Mutating a nanobody against a DUF2258 domain-containing protein

The chemical problem at this site is one of mixed character. Exposed aliphatic and aromatic side chains lie among hydroxyls, backbone groups and charges of both signs, so a binder has to cover greasy surface without stranding the polar groups beside it. The target is a DUF2258 domain-containing protein from unclassified Candidatus Hadarchaeia, possibly a single domain of it, and the binder is a 122-residue nanobody. Every structure and outcome here is computed, and none rests on a binding measurement.

Target sequence: MDITEFIGRSVNAPKFLGTLERQGWFVSYTILLAEKHVEDPEGKRIVVAVVLLGDYLWNIQTIRFEEVVYGAERTRRKKLENPPPEIAEKILEEIKHAFERAKELPDHIKKRLEEFKAQTATEAGSF

Starting nanobody: QVQLVESGGGLVQAGGSLRLSCAASGRTSSINAVGWFRQAPGKERDIVAAILRRSGWTYYADSVKGRFTISRDNAKNTVYLQMNSLKPEDTAVYYCNAELRDYELGITTWSWGQGTQVTVSS

Modelled complex:
């Protein structure tokens, strides 16, 4: 299962985020972001999965993993290039499930997608 | 029912710094996220930065990354925006926004502060 399958794909944002929320993700509807903290007992760390949607097209812009880094004065997060495979697989299954439940787009997003595609084709032709 | 009061705005020379505060009162346990937005004259209100209550995850608009830092003091129910290396284009009214999530009803609402003016002179 590959995260590039989802990047750029538009979803019904309230339904997508609501599905993730019911699966234990923390969600912000202000910035269209979902995150989930997963304990990695082998690495004795907390892995964070983050999904970010675009505001205009409701497209999945980011799926990334981070790890919590405990410092002397503050807790930080840093990008995790190679998340534990078991955690990554489960996280991607949850994202896929939410995607499938939310892939039917509302009309206003369909119109925005059609307009965006037409504008992109015109701009590519030097309009 | 959450009230937000911004403070810390003012006039500053380019290259200078300001720290904005957003003090929350009322049913602050319902706050899911706090954001800073700004609106320049004749422009739409744009997000600047946000912080999630539970995780502390932070978001920054590209135009402010590396210059602005959002932070929180949970004991004071206050969120801060540290603005460094200010530019004239940062001139705007800055608004605090709280996302209020009612998980029982599945309802999201938003509360806005009244705004604080930031003016950056050349």
């Amino acid at each position: 299962m590959d995260i590039t399958e989802f990047i750029g794909r538009s979803v019904n944002a309230p339904k997508f985020l609501g599905t993730l929320e019911r699966q234990g993700w923390f969600v912000s509807y202000t910035i269209l972001l979902a995150e989930k903290h997963v304990e990695d007992p082998e690495g004795k760390r907390i892995v964070v999965a983050v999904v970010l949607l675009g505001d205009y097209l409701w497209n999945i812009q980011t799926i990334r993993f981070e790890e919590v880094v405990y410092g002397a004065e503050r807790t930080r997060r840093k990008k995790l290039e190679n998340p534990p495979p078991e955690i990554a697989e489960k996280i991607l299954e949850e994202i896929k499930h939410a995607f499938e439940r939310a892939k039917e787009l509302p009309d206003h997003i369909k119109k925005r997608l059609e307009e965006f595609k037409a504008q992109t084709a015109t701009e590519a032709g030097s309009f | 029912q959450v009230q937000l009061v911004e403070s810390g705005g003012g006039l500053v020379q380019a290259g200078g710094s300001l720290r904005l505060s957003c003090a929350a009162s009322g049913r602050t346990s319902s706050i899911n996220a706090v954001g800073w937005f700004r609106q320049a004259p004749g422009k739409e209100r744009d997000i600047v930065a946000a912080i999630l209550r539970r995780s502390g995850w932070t978001y920054y608009a590209d135009s402010v990354k590396g210059r602005f830092t959002i932070s929180r003091d949970n004991a004071k129910n206050t969120v801060y925006l540290q603005m460094n290396s200010l530019k004239p284009e940062d001139t705007a009214v800055y608004y605090c926004n709280a996302e209020l999530r009612d998980y029982e009803l599945g309802i999201t609402t938003w509360s806005w502060g009244q705004g604080t003016q930031v003016t950056v002179s050349s």

Numbering runs sequentially along each chain and follows no antibody scheme. At the start, the binder's CDR2 lies against strands of the target, while CDR3 meets the target's Tyr29–Ile31 loop and Glu21 on a helix. Each candidate is made from, and compared with, the best design so far, called the template. Mutations are always in the binder.

Candidate 1. L52R replaces a CDR2 leucine that only grazes the target's Ser28, Leu33 and Glu35. The mutation is predicted to weaken binding, and the template stays. No reliable pose emerges, so the new contacts are unknown. Although Glu35 offers an opposite charge, a long, charged side chain may be hard to accommodate in this partly nonpolar spot.

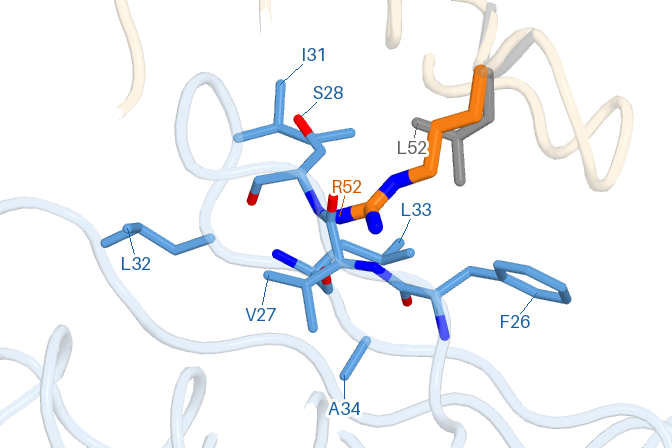
L52R overlaid on the template's pose near target Ser28, Ile31 and Leu33, with the old side chain gray, the new one orange and target residues blue. Here and below, any dashes link polar atoms that lie close in one sampled model; a bond that most other predictions lack is treated as absent in the text.

Candidate 2. A50T, Y103D and W110Y come together. Ala50 in CDR2 brushes the target's Ile31; in CDR3, Tyr103 rests on Glu21, and Trp110 lies against Tyr29 and hydrogen-bonds to Thr30. Predicted binding is weaker, and the set is dropped. The complex cannot be modelled with confidence. An aspartate near Glu21 could be repelled, and tyrosine may not reproduce the indole's contacts, but neither effect is isolated.

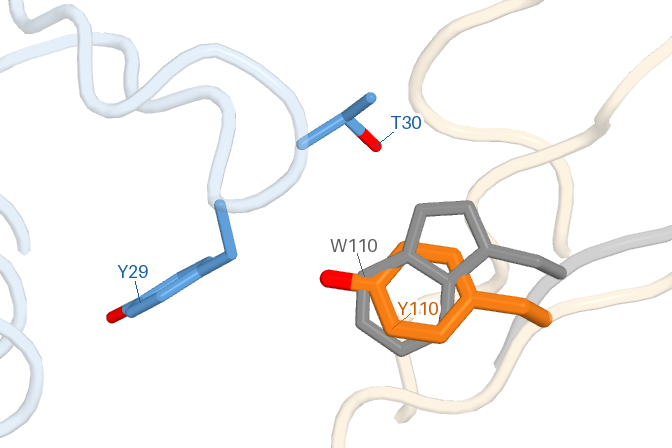
W110Y beside target Tyr29 and Thr30.

Candidate 3. W57S removes a large CDR2 ring that covers the target's Ile31, Leu33, Val50 and Arg77. This is predicted to be helpful, and the candidate becomes the template. Ser57 hydrogen-bonds to Glu35 and Arg77. Satisfying these charged groups apparently matters more here than covering the neighboring hydrophobic patch with a tryptophan.

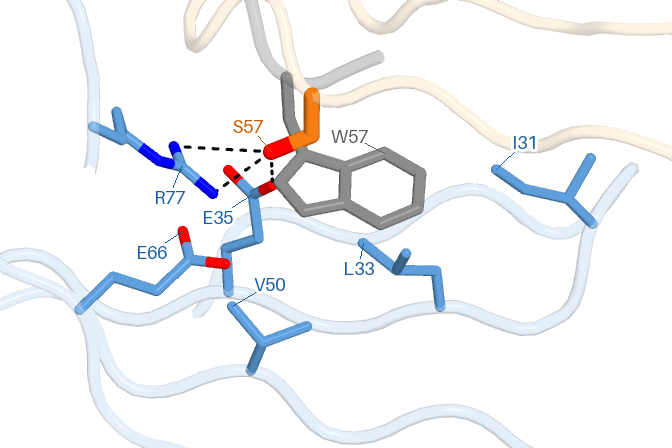
W57S among target Ile31, Leu33, Glu35, Val50 and Arg77.

Candidate 4. G56N adds a side chain at a CDR2 glycine with no lasting target contact. The mutation is expected to enhance affinity and is carried forward. Asn56 makes no stable contact either. Elsewhere, the binder's Arg101 gains a hydrogen bond to Tyr29, and its Ala50 loses touch with Ile31. The contacts give no clear explanation, though a change in loop conformation is possible.

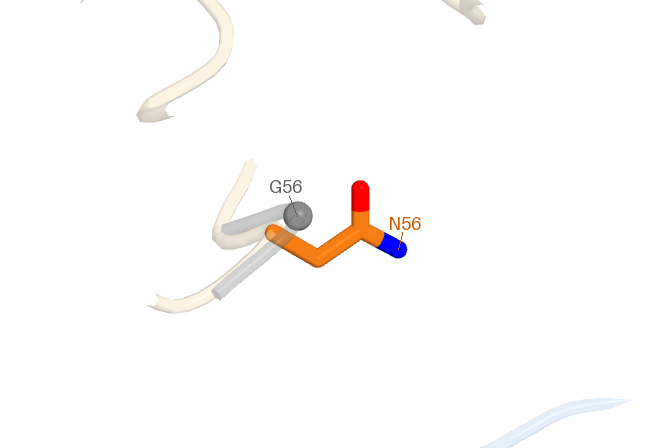
G56N, with the old binder overlaid on the new pose and no target residue close enough to draw.

Candidate 5. G106W puts a bulky ring at a CDR3 glycine that does not steadily touch the target. It is predicted to be harmful and is not kept. Trp106 does pack against the helix at Glu21 and Arg22, while the binder's Leu52 gains contact with Ser28 and its Tyr103 a hydrogen bond to Glu21. These additions do not explain the loss, and show that more contact need not mean a better design.

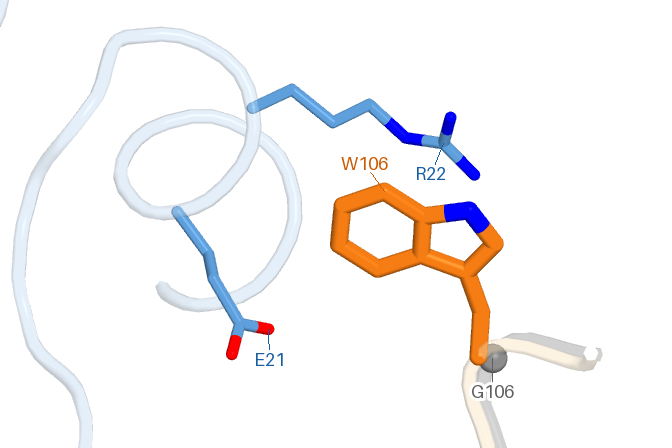
G106W beside target Glu21 and Arg22.

Candidate 6. L52G, S57E and Y103S are combined. In the template, Leu52 touches the target's Glu35, Ser57 hydrogen-bonds to Glu35 and Arg77, and Tyr103 leans on Glu21. Predicted binding is much weaker, so the template stands. No trustworthy pose is found. Two packing side chains shrink or vanish while an acid arrives near Glu35, and any of these changes could contribute.

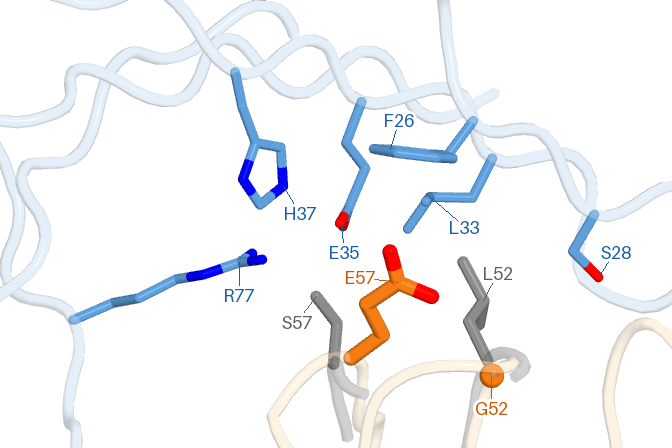
S57E and L52G overlaid on the template's pose near target Leu33, Glu35 and Arg77.

Candidate 7. E99H changes a CDR3 glutamate that hydrogen-bonds to the target's Ser28 and Thr30 and to the backbone of Tyr29 and Thr30, while packing against Ser28 and Tyr29. A large drop in affinity is expected, and Glu99 stays. The binder's placement becomes uncertain. A carboxylate can accept several hydrogen bonds at once from hydroxyls and backbone amides, an arrangement that an imidazole probably cannot match.

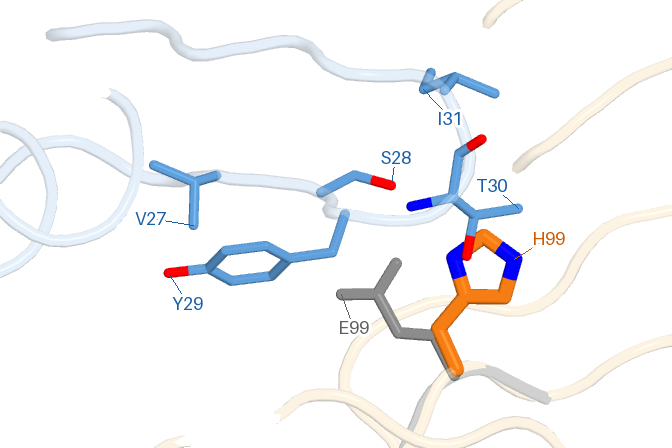
E99H overlaid on the template's pose near target Ser28, Tyr29 and Thr30.

Candidate 8. E99Q, R101V and Y103N all fall in CDR3. Glu99 holds the target's Ser28–Thr30 stretch, Arg101 forms a salt bridge with Glu21 and both packs against and hydrogen-bonds to Tyr29, and Tyr103 contacts Glu21. The trio is predicted to weaken binding sharply and is discarded. There is no dependable pose to inspect. Losing both charges is a plausible cause, although the individual effects cannot be separated.

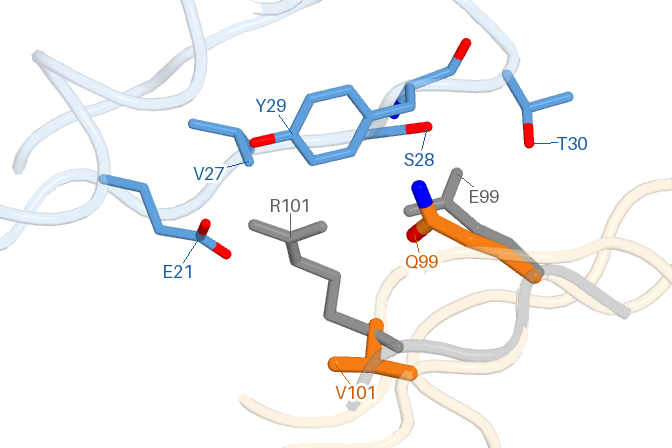
E99Q and R101V overlaid on the template's pose near target Glu21, Ser28, Tyr29 and Thr30.

Candidate 9. S55I replaces a CDR2 serine that touches the target's Phe26 and hydrogen-bonds to Glu35. The mutation is predicted to be harmless but brings no clear gain, so the template is unchanged. Ile55 packs against Thr75, and its backbone hydrogen-bonds to Arg77. The binder's Asn32 trades a hydrogen bond to the Val27 backbone for contact with Phe26, and Arg101 loses its hydrogen bond to Tyr29. Gains and losses seem to cancel.

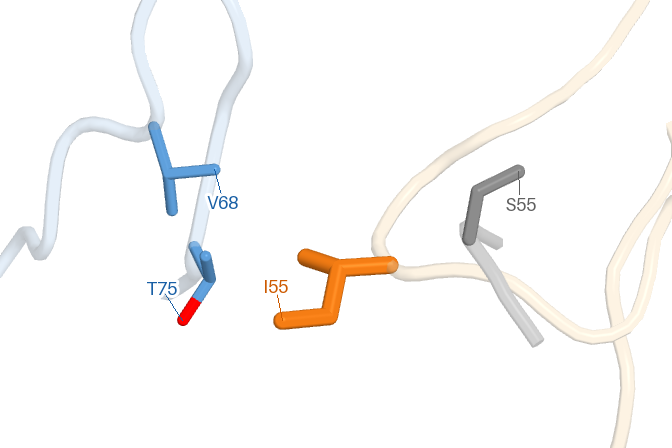
S55I near target Val68 and Thr75, with the old binder overlaid on the new pose.

Candidate 10. S57R alters the CDR2 serine bonded to the target's Glu35 and Arg77. Predicted binding is stronger, making this the new template. Arg57 lies along Leu33 and forms salt bridges with Glu35 and Glu66, which apparently outweigh the like charges of the target's nearby Arg64 and Arg77. Arginine may suit this mixed patch because it has both a greasy stem and a charged tip. Elsewhere in the binder, Asn32 takes over contact with Phe26 from Ser55, the Ser55 backbone bonds to Arg77, and Arg101 gives up its hydrogen bond to Tyr29.

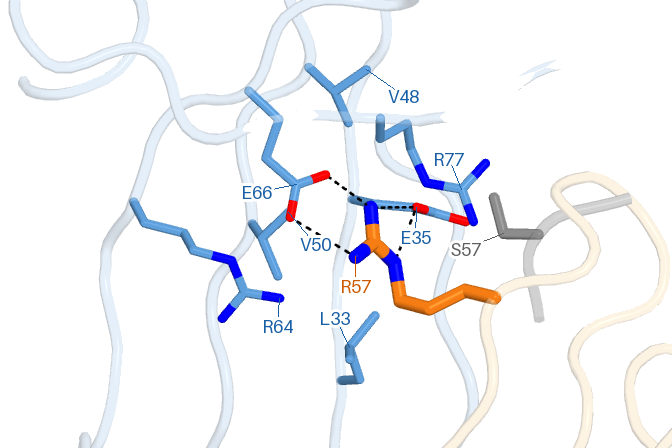
S57R among target Leu33, Glu35, Arg64, Glu66 and Arg77.

Candidate 11. Y59R exchanges a CDR2 tyrosine that sits against the target's Ile31. This is expected to reduce affinity greatly, and Tyr59 is retained. Arg59 hydrogen-bonds to the backbone of the target's Ile31 and Leu53 and packs on the target's Ile31 and Leu52, while Arg57 reaches Val50. In CDR3, however, Glu99 and Arg101 stop packing against Tyr29, and Tyr103 leaves Glu21. The local gains may come at the price of seating CDR3 less well.

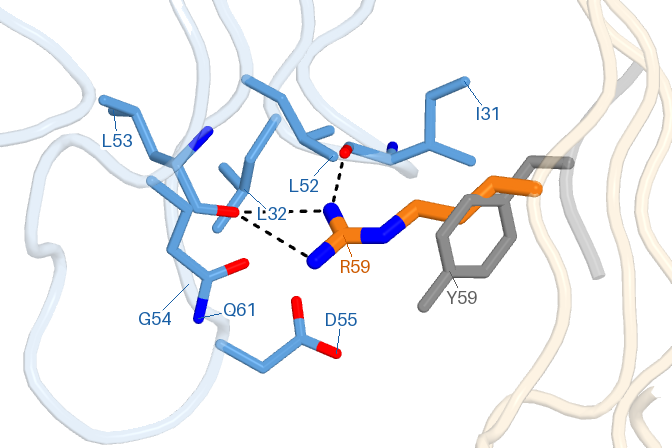
Y59R near target Ile31, Leu52 and Leu53.

Candidate 12. G106W returns, now on the template carrying Arg57, where Gly106 still lacks a stable contact. Predicted binding is essentially unchanged, and the mutation is not adopted. Trp106 again lies against the target's Glu21 and Arg22. The same packing accompanied a loss in candidate 5, which suggests that the effect depends on the rest of the binder.

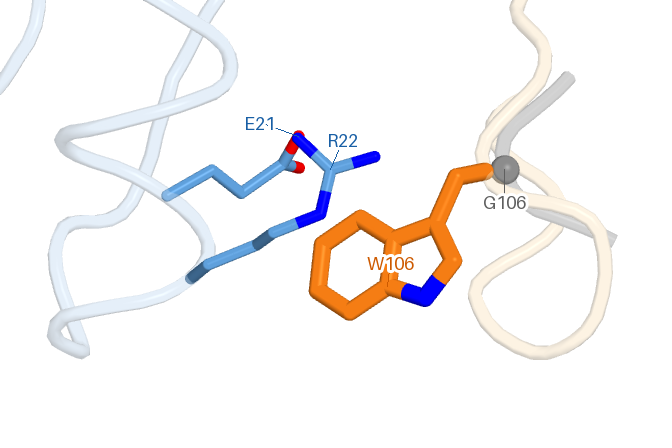
G106W next to target Glu21 and Arg22.

Candidate 13. E99D shortens by one methylene the CDR3 side chain that hydrogen-bonds along the target's Ser28, Tyr29 and Thr30. The mutation is predicted to be very harmful and is set aside. It yields no convincing pose. Since aspartate keeps the charge, the likely problem is reach: the carboxylate seems to need glutamate's length to meet its partners.

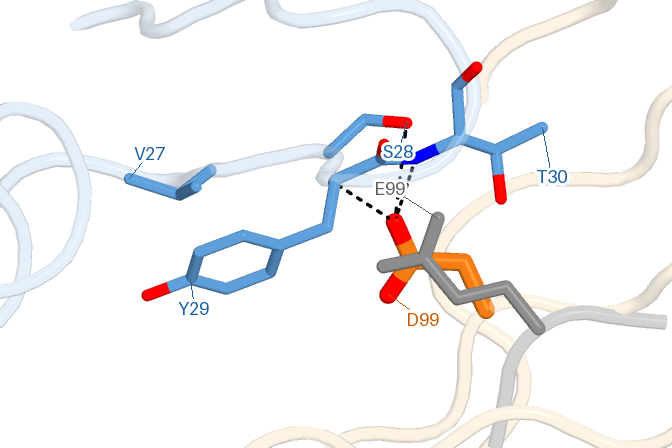
E99D beside target Val27, Ser28, Tyr29 and Thr30.

Candidate 14. R101D reverses the charge of the CDR3 arginine that pairs with the target's Glu21 and lies against Tyr29. Much weaker binding is predicted, and the template holds. The model settles on no reliable arrangement. Aspartate would probably face Glu21 with a like charge, and it lacks the long side chain that covers Tyr29.

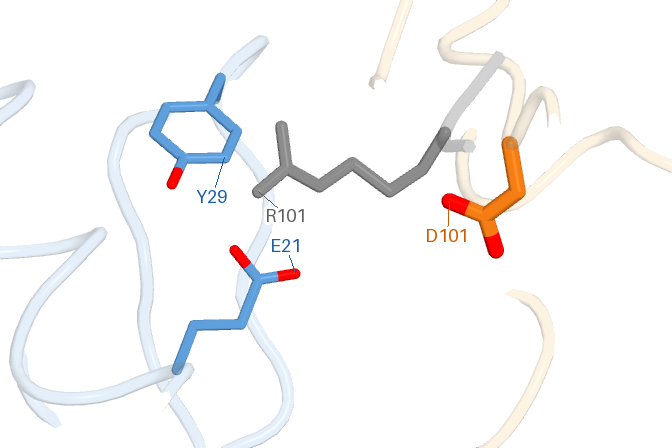
R101D near target Glu21 and Tyr29.

Candidate 15. E99Y puts an aromatic ring in place of the glutamate bonded to the target's Ser28–Thr30 stretch. It is expected to reduce affinity severely, so Glu99 remains. The pose is again unresolved. A single hydroxyl on a bulky ring is unlikely to replace the carboxylate's network, consistent with a need for both the shape and the chemistry of glutamate.

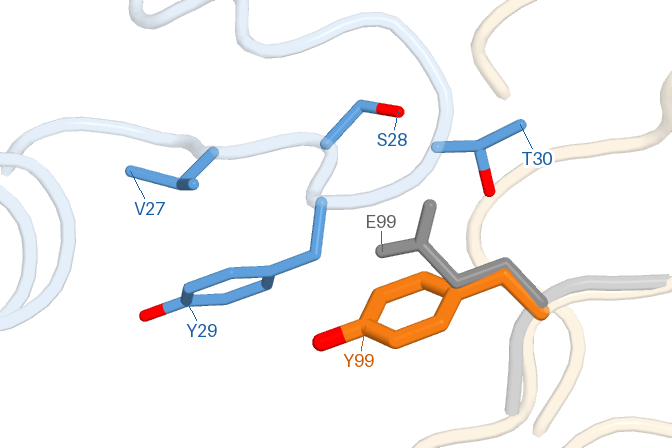
E99Y overlaid on the template's pose near target Ser28, Tyr29 and Thr30.

Candidate 16. R54Y, L100T and G106W are made together. Arg54 in CDR2 contacts the target's Phe26, whereas Leu100 and Gly106 in CDR3 have no persistent partners. The combination is predicted to strengthen binding, and all three enter the template. Tyr54 packs against Phe26, Glu35 and His37, Trp106 meets Glu21 and Arg22, and Thr100 makes no steady contact. The binder's Arg101 regains its hydrogen bond to Tyr29. G106W alone was neutral on the same template, so the gain probably involves one or both of the other mutations. The broader packing of Tyr54 is a plausible source, but it is not tested alone.

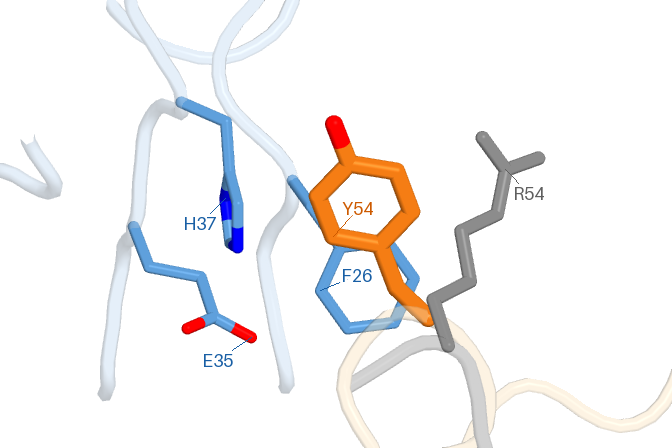
R54Y beside target Phe26, Glu35 and His37.

Candidate 17. R101F substitutes a phenyl ring for the arginine that salt-bridges to the target's Glu21 and holds Tyr29 by packing and a hydrogen bond. Predicted binding is far weaker, and the mutation is left out. No credible pose results. Phenylalanine could in principle stack on Tyr29 but offers no charge or hydrogen-bond donor. Taken with R101D, this suggests that the position needs arginine's positive, hydrogen-bonding tip.

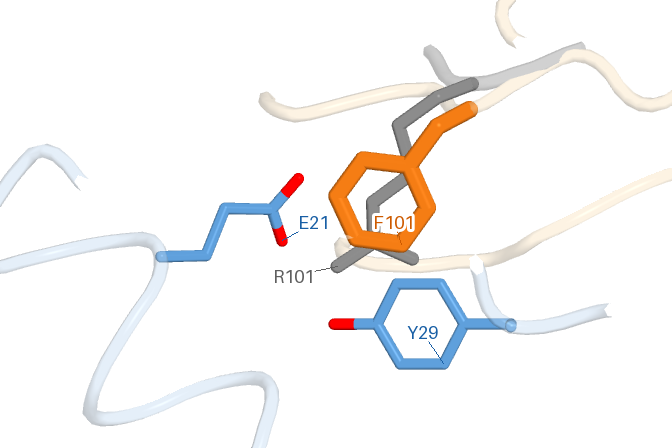
R101F overlaid on the template's pose near target Glu21 and Tyr29.

Candidate 18. L52Y enlarges the CDR2 leucine, which now nestles against the target's Phe26, Ser28 and Ile31. The mutation is predicted to weaken binding greatly, and Leu52 is kept. The candidate cannot be placed confidently on the target. As with arginine in candidate 1, a larger and more polar side chain may not fit a space that suits leucine.

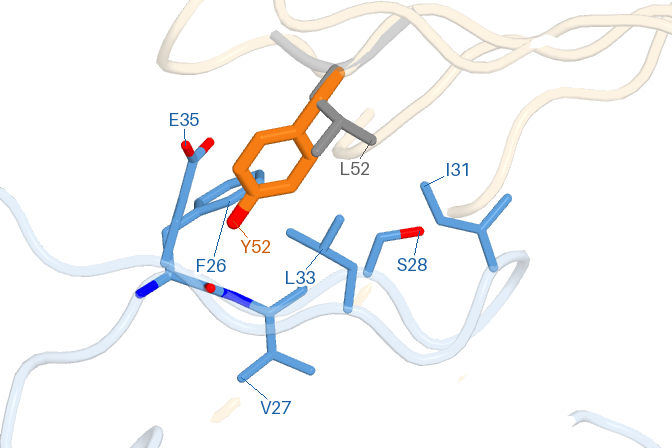
L52Y overlaid on the template's pose near target Phe26, Ser28, Ile31 and Leu33.

The best design overall is candidate 16, which differs from the start by R54Y, G56N, W57R, L100T and G106W. Its interface is modelled with confidence, and its predicted binding is much stronger than that of the starting nanobody.

Final nanobody: QVQLVESGGGLVQAGGSLRLSCAASGRTSSINAVGWFRQAPGKERDIVAAILRYSNRTYYADSVKGRFTISRDNAKNTVYLQMNSLKPEDTAVYYCNAETRDYELWITTWSWGQGTQVTVSS

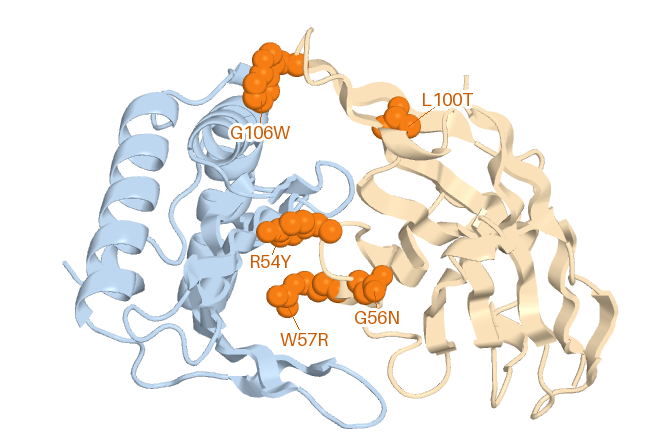
The whole final complex, with the target pale blue, the binder pale orange and side chains that differ from the start shown as orange spheres.

Against this target, the predictions favor a binder that grips the Ser28–Thr30 stretch with a glutamate at position 99 and bridges Glu21 and Tyr29 with an arginine at 101. The binder's Phe37 and Trp110 flank the target's loop, and Tyr103 rests on Glu21, though none of these three is tested singly. In CDR2, the predictions favor a medium-sized aliphatic residue at 52, a tyrosine at 59 against Ile31, and a side chain at 57 that engages the target's charges, best of all an arginine reaching Glu35 and Glu66. Asn56 helps for unclear reasons. Tyr54, Thr100 and Trp106 are supported only as a group, and position 55 accepts either serine or isoleucine.

The predictions argue against shortening or replacing Glu99, removing the positive charge at 101, putting a larger polar side chain at 52, or placing arginine at 59. They also caution against adding contacts for their own sake, especially where a local gain loosens the hold of CDR3 on Tyr29 and Glu21.